# Fitting a minibinder to a Bro-N domain-containing protein

A tyrosine sits at the end of a helix in a Bro-N domain-containing protein from Lactobacillaceae, offering a binder both a ring to lean on and a hydroxyl for hydrogen bonding. Here we follow a 79-residue helical minibinder at that site through successive replacements. All structures and binding effects described are computed, and nothing has been measured.

The target sequence: MEKTKLENWNGFEIRFVSVKDEWHAVLKDVAEALNYRDAFNAGKYLPEKYKGTTFWSTPGGTQELITVSEVGLYRLISRSNKPEAQEFQDWIYNTIKQLRQSVGLEAYEAFRMLDKQKQREAMDIIKNGIDKPERRHYIKVNSIANKAIAMKYGYPKAIKKEDMTPQQVAERDEIAQEVAKLMTLNDKYGLDISVSDAIYSRYGK

The starting binder: STEAEKRERRRMYRRARRAARRARTGEDILDAMRALAKVMPPMTPEDQNIYISALYALMPSGLSPEDAAEEFYRLIAAA

Backbone model:
Amino acid sequence: MEKTKLENWNGFEIRFVSVKDEWHAVLKDVAEALNYRDAFNAGKYLPEKYKGTTFWSTPGGTQELITVSEVGLYRLISRSNKPEAQEFQDWIYNTIKQLRQSVGLEAYEAFRMLDKQKQREAMDIIKNGIDKPERRHYIKVNSIANKAIAMKYGYPKAIKKEDMTPQQVAERDEIAQEVAKLMTLNDKYGLDISVSDAIYSRYGK
Amino acid sequence: STEAEKRERRRMYRRARRAARRARTGEDILDAMRALAKVMPPMTPEDQNIYISALYALMPSGLSPEDAAEEFYRLIAAA
């Protein structure tokens, strides 16, 4: 709330406010930039979890403004068929590139952001595919995936995701999805496949 | 599928898997795969691919992935 940032795109200023260390955009500003009829029209199909409220102080008084999270913003861009949405998408991507360059990150390191999404997809497979998912299922997915990478690359023991190269992280997240699928297959069809044995045999030999 | 059918299938699968782990010859492995093919439930093509990949990973060394996949497909088609 106390931190704000202004970004300019093609003559449109978009206000961002910091909420719990995440930047949120003012919905009205985004709607104007994307040529939506108004903030309500832009936001009406956006899940409530991506919307918030902030109070903006001016010399004329306090205003209540609706905000959208980063994911909410990307949702608005991806749903718009307006030519401005395509230009705005390019502006967002170039801004991400500029931020990456300003902190010295290589292009391949942006790949780690996609890996977090692929990790969530593996967890979603467990959540949706097992009748009564428990914490042990999620722990098992991660444990097996990390050990499989250690086995594939010849490390003497399991390696933490933070110590992996971007290529190893990408492979690890694919293995995590494979593990999750095998676990749900056992539940769905009443099978008793040893998930760890199948995965370790595939990657450790 | 009922819970009883799932338990029976799981029991039969465990028996066949143990036989495959103890296999000493290619024929022993084929016999285990034939036994497994007979107890498998109807599956979507995606689930079949996942299952075949898991079975291949549990087989003793000596078969290529392509040959193992062709053999599993042949056994499923023949069943």

The tyrosine is Y189. Beside it lie the target's positive K188, negative D192 and a hydrophobic patch of L182, L185, L191 and I193, followed by a helix bearing D197, A198, S201 and R202. Throughout, residues numbered above 180 are the target's and the rest are the binder's. Each round starts from the best design so far and is judged against it.

## Around Y189, and away from the interface

Round 1 replaces M with F at position 43, which is predicted to be deleterious. M43, in the loop between binder helices 2 and 3, rests against the target's Y189. With phenylalanine there, the binder cannot be placed reliably, perhaps because a rigid ring fits less easily than flexible methionine.

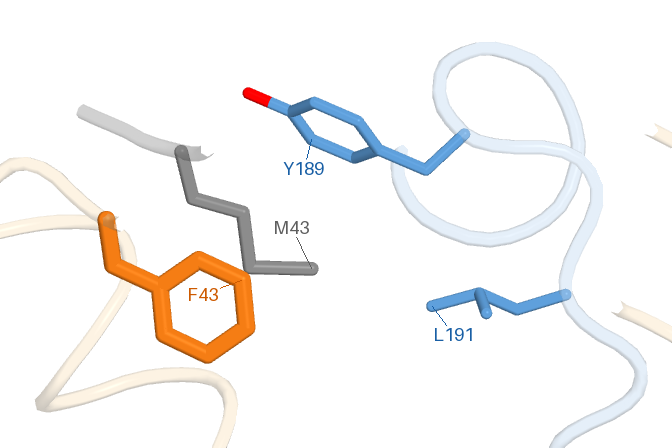
M to F at position 43, overlaid on the earlier pose near Y189 and L191, with the old side chain gray, the new one orange and target residues blue. Throughout, dashed lines are the polar contacts of just the one model drawn; the text counts only contacts that most of the models share.

Round 2 combines K to R at position 6 with D to L at position 47, and the pair is predicted to be deleterious. K6 in helix 1 only grazes D187 and G190, but D47 in helix 3 forms a salt bridge with K188 and a hydrogen bond with Y189. Leucine can make neither, so it is the likelier reason that the binder's placement becomes uncertain.

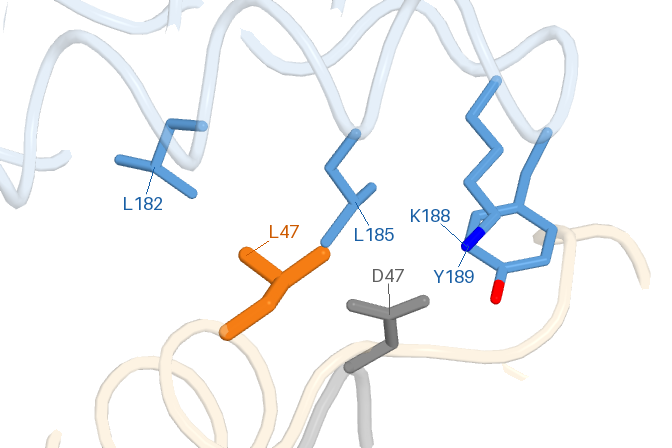
D to L at position 47, overlaid on the earlier pose near target L185, K188 and Y189.

In round 3, A to F at position 68 is predicted to be strongly beneficial and is carried forward. Neither side chain at this helix 4 position makes steady contact with the target, though M43 gains a contact with L185. The ring may improve the binder's internal packing, but the contacts alone do not explain so large a gain.

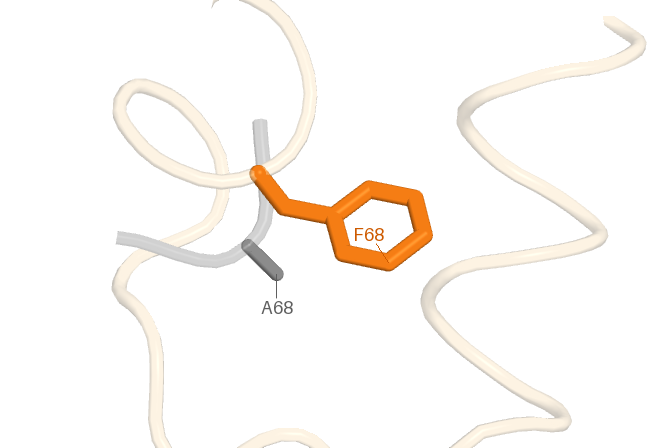
A to F at position 68, with no target residue near enough to draw.

Round 4 tries P to F at position 41 and M to W at position 43, with a strongly deleterious predicted effect. P41, in helix 2, and M43 both lie against Y189, and the variant has no dependable pose. Two bulky rings may crowd this corner.

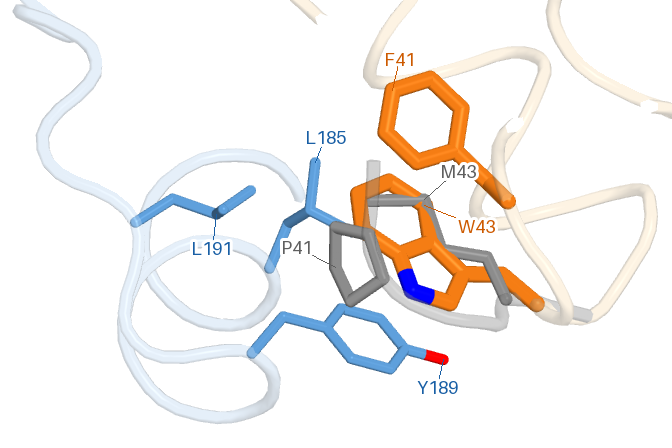
P to F at position 41 and M to W at position 43, with target L185, Y189 and L191.

Round 5 changes D to R at position 47 and is predicted to be strongly deleterious. The aspartate touches L185 as well as bonding to K188 and Y189, whereas the arginine variant finds no convincing placement. Reversing the charge probably turns attraction to K188 into repulsion.

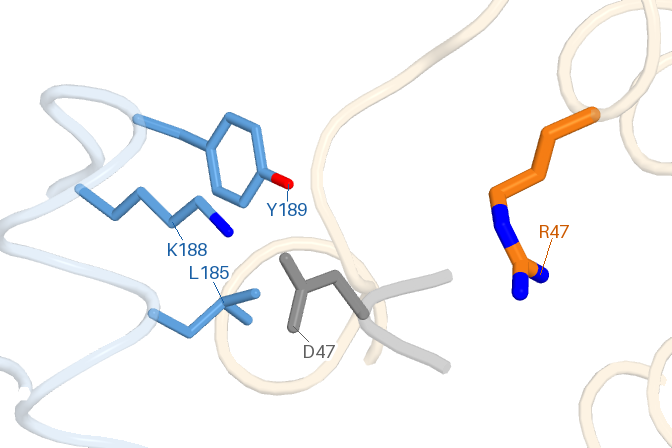
D to R at position 47, overlaid on the earlier pose near target L185, K188 and Y189.

## From the hydrophobic patch to A198

A to V at position 57, in round 6, is predicted to be neutral and is not kept. In helix 3, A57 touches A198 and hydrogen-bonds to S201 through its backbone. Valine holds on to A198 and reaches R202 but loses that bond. Elsewhere R9 and R10 gain contacts while M43 and I50 lose some, suggesting an even trade.

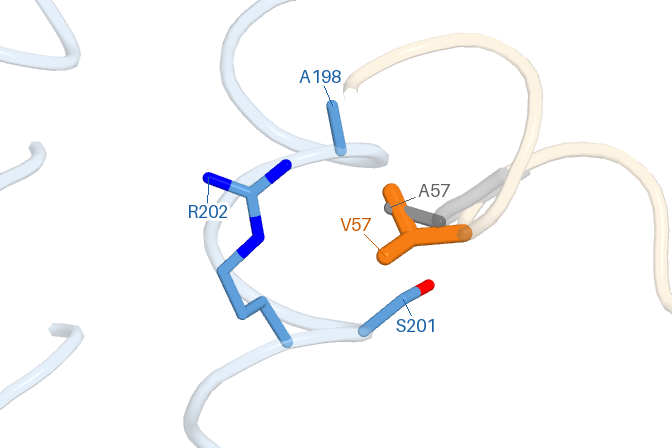
A to V at position 57, with target A198, S201 and R202.

Round 7 pairs Y to F at position 13 with A to V at position 54, and the predicted effect is deleterious. Both keep their partners: D192 and I193 for position 13 in helix 1, L182 and I193 for position 54 in helix 3. However, M43, I50 and A57 lose packing, so the larger valine may be nudging its neighbors away, although its effect is not isolated.

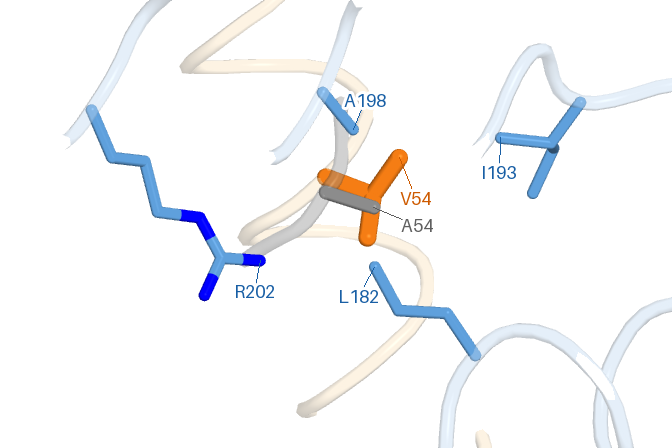
A to V at position 54, with target L182, I193, A198 and R202.

Round 8 makes R to A at position 14 and L to A at position 58, together predicted to be strongly deleterious. Helix 1 loses R14's salt bridge to D192. In helix 3, where L58 lies against D197 and A198, alanine only brushes D197. Either loss could account for the decline.

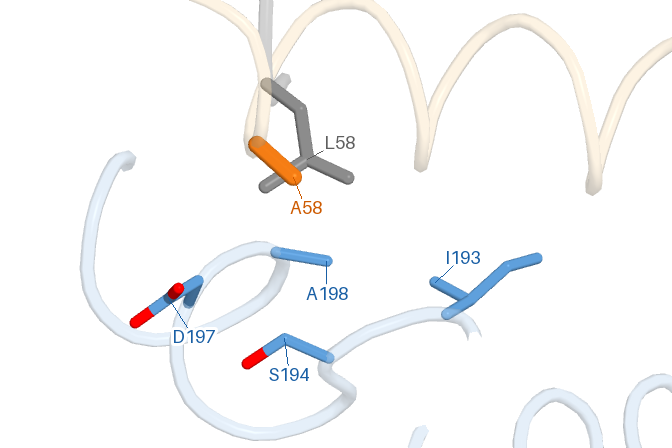
L to A at position 58, with target I193, S194, D197 and A198.

In round 9, R to P at position 17 and A to I at position 57 are predicted to be deleterious as a pair. Isoleucine spreads across A198, S201 and R202, but proline gives up R17's salt bridge and hydrogen bond to D192, and Y13 also slips off D192. Lacking a backbone NH, proline may distort helix 1 too.

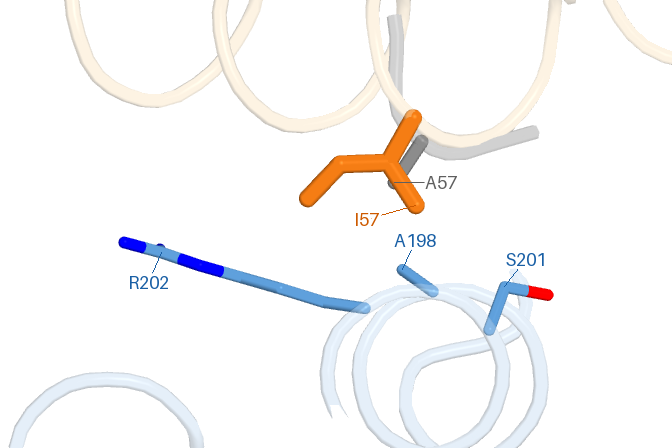
A to I at position 57, with target A198, S201 and R202.

Round 10 joins D to G at position 47 with A to V at position 57, and the prediction is strongly deleterious. No reliable pose emerges. Since the valine alone is neutral, the inference points to glycine, which has no side chain to offer K188 or Y189 and tends to loosen helices.

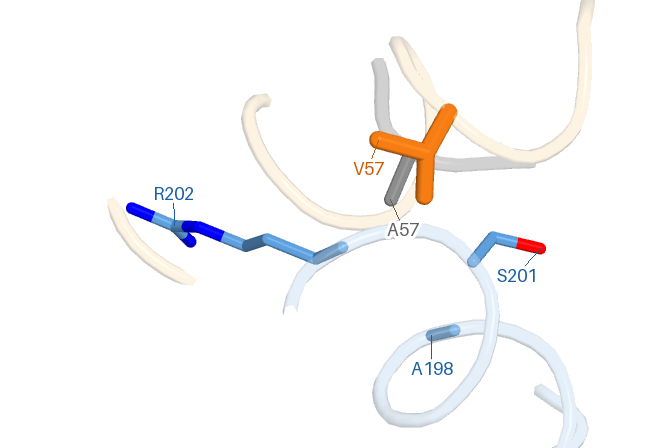
A to V at position 57, beside target A198, S201 and R202.

Round 11 joins L to F at position 36 with A to V at position 57. This is predicted to be beneficial, and both are kept. V57 rests on A198, while F36 in helix 2, like the leucine before it, has no steady target contact. R9 and R10 gain hydrogen bonds to the backbone of Y189 and G190. Given round 6, F36 seems to make the difference, alone or with valine, possibly by adjusting how the binder's helices sit together.

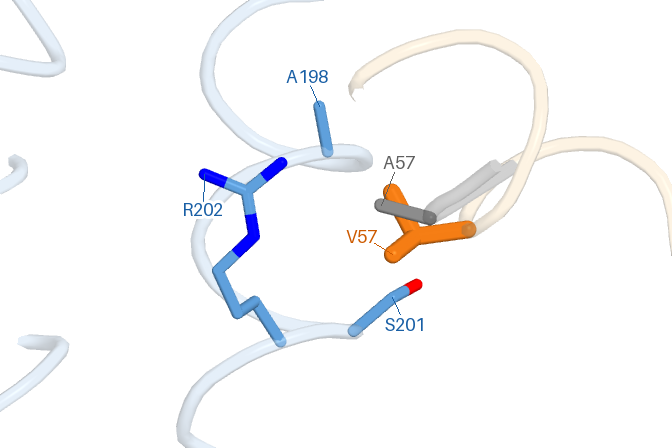
A to V at position 57, facing target A198, S201 and R202.

Round 12, R to K at position 21, is predicted to be neutral, so arginine stays. This helix 1 residue pairs with D197 in the starting design, but in the best design so far it has no lasting contact, and lysine makes none either.

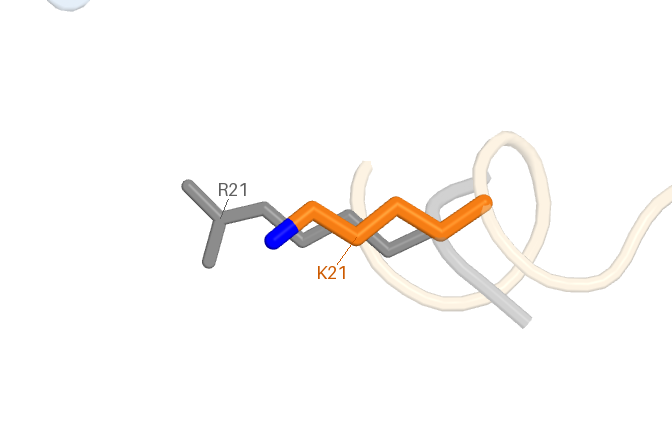
R to K at position 21, with no target residue near enough to draw.

Round 13 brings I to V at position 50 and V to D at position 57, for a strongly deleterious predicted result. I50 in helix 3 nestles against K181, L182 and L185, and V57 against A198, but neither replacement holds a contact. The binder shifts, and S53 loses a hydrogen bond to R202. Valine may be too short at 50, while aspartate at 57 brings a charge to a nonpolar contact.

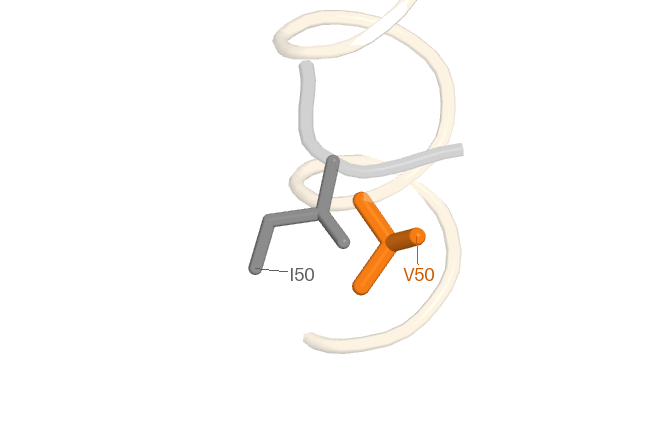
I to V at position 50, with the old binder overlaid on the new pose and no target residue near enough to draw.

## Along the D192 loop

In round 14, Y to R at position 13 plus R to D at position 17 is predicted to be strongly deleterious. R13 forms a salt bridge with D192 but gives up the tyrosine's contact with I193. Meanwhile position 17 loses its own bridge to D192, and R10 no longer touches that residue. The new charge pair apparently cannot repay these losses.

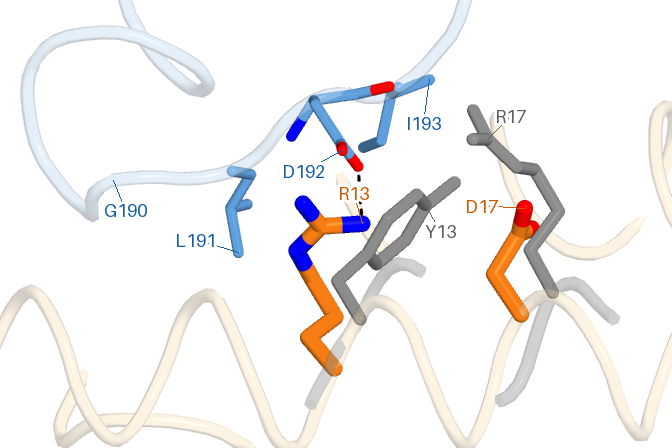
Y to R at position 13 and R to D at position 17, with target G190, L191, D192 and I193.

Round 15 introduces A to K at position 19 and P to M at position 41, a combination predicted to be beneficial and carried forward. Position 19 in helix 1 has no steady target contact before or after, and M41 drops proline's contact with Y189. The gains come elsewhere: V39 meets L191, and the backbone of T44 hydrogen-bonds to Y189, although Y13 leaves D192. Removing proline may let the nearby loop settle differently, but neither replacement is tested alone.

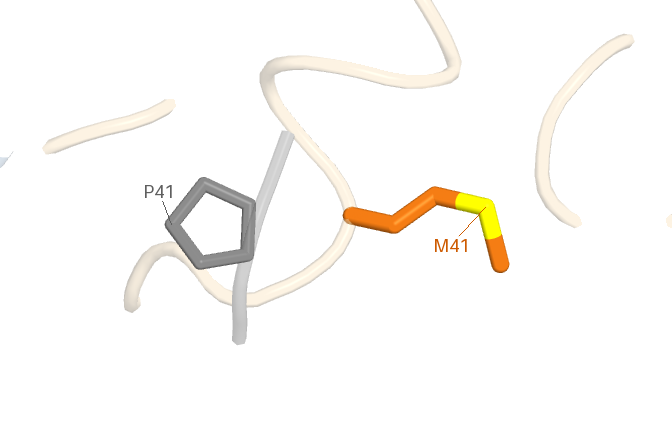
P to M at position 41, with the old binder overlaid on the new pose and no target residue near enough to draw.

R to E at position 14, in round 16, is predicted to be strongly deleterious. The salt bridge with D192 gives way to two negative charges close together, and T44's bond to Y189 disappears. Repulsion in place of attraction is the natural reading, and it agrees with round 8, which also removes this bridge.

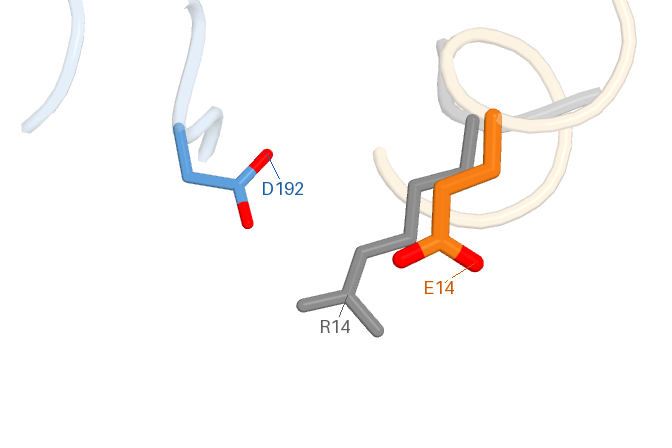
R to E at position 14, with target D192.

## Between Y189 and L191

Round 17 tests R to Y at position 9 with V to G at position 39, and the predicted effect is strongly deleterious. R9 in helix 1 lies against Y189 and bonds to its backbone, while V39 in helix 2 covers L191. The variant cannot be positioned with confidence, and disturbing either contact could be the cause.

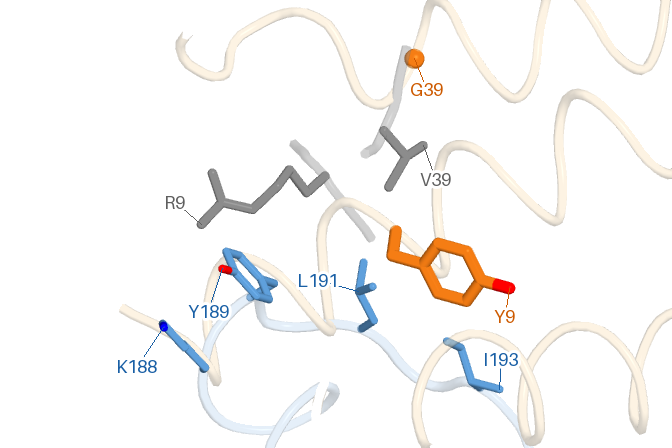
R to Y at position 9 and V to G at position 39, overlaid on the earlier pose near target K188, Y189, L191 and I193.

Round 18 makes M to Y at position 43 and S to D at position 53, which together are predicted to be strongly deleterious. Beforehand, M43 touches Y189 and S53 in helix 3 hydrogen-bonds to R202. Afterward, the pose is uncertain. Aspartate could in principle pair with R202, and every variant with a ring at 43 fares worse, so tyrosine is the more likely cause.

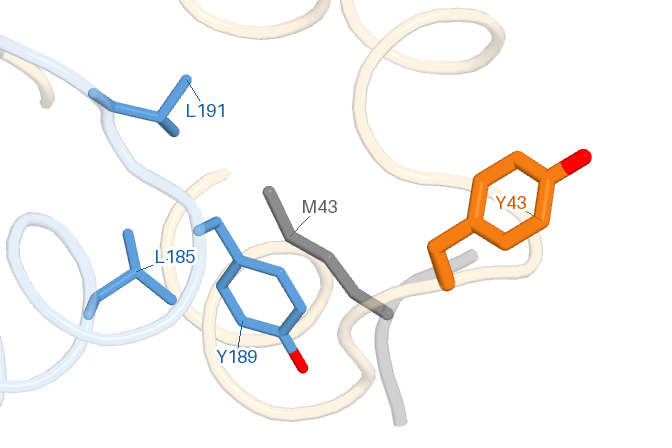
M to Y at position 43, overlaid on the earlier pose near target L185, Y189 and L191.

## The whole interface

The best design overall comes from round 15: STEAEKRERRRMYRRARRKARRARTGEDILDAMRAFAKVMMPMTPEDQNIYISALYVLMPSGLSPEDFAEEFYRLIAAA

It carries K19, F36, M41, V57 and F68, has a confidently modelled interface, and is predicted to be far better than the start.

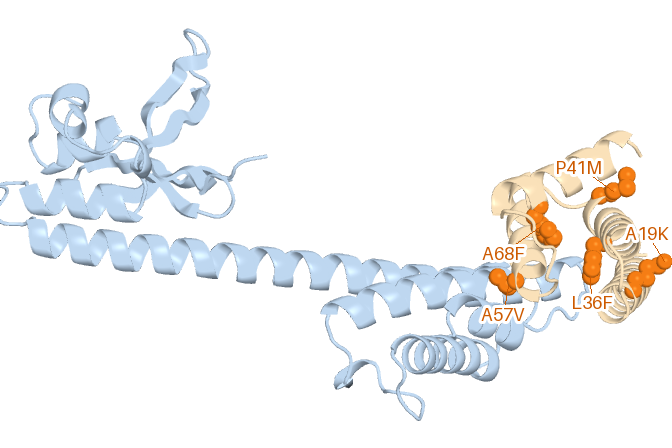
The final complex, with the target pale blue, the binder pale orange and the side chains that differ from the start as orange spheres.

The predictions favor a binder that matches the target's charges, with aspartate at 47 for K188 and Y189 and arginine at 14 for D192. Around Y189 they favor flexible methionine at 43, supported by hydrogen bonds from R9 and the T44 backbone. V39, Y13, I50, Y51 and a small A54 cover the hydrophobic patch, while nonpolar V57 and L58 meet A198 and S53 bonds to R202. Away from the interface, phenylalanine is favored at 68 and, alongside V57, at 36.

They argue against reversing the charge at 14 or 47 and against aromatic rings at 43. With less certainty, because the evidence comes from paired replacements, they also disfavor shortening 39, 50 or 58, putting proline or aspartate at 17, and placing a negative charge at 57.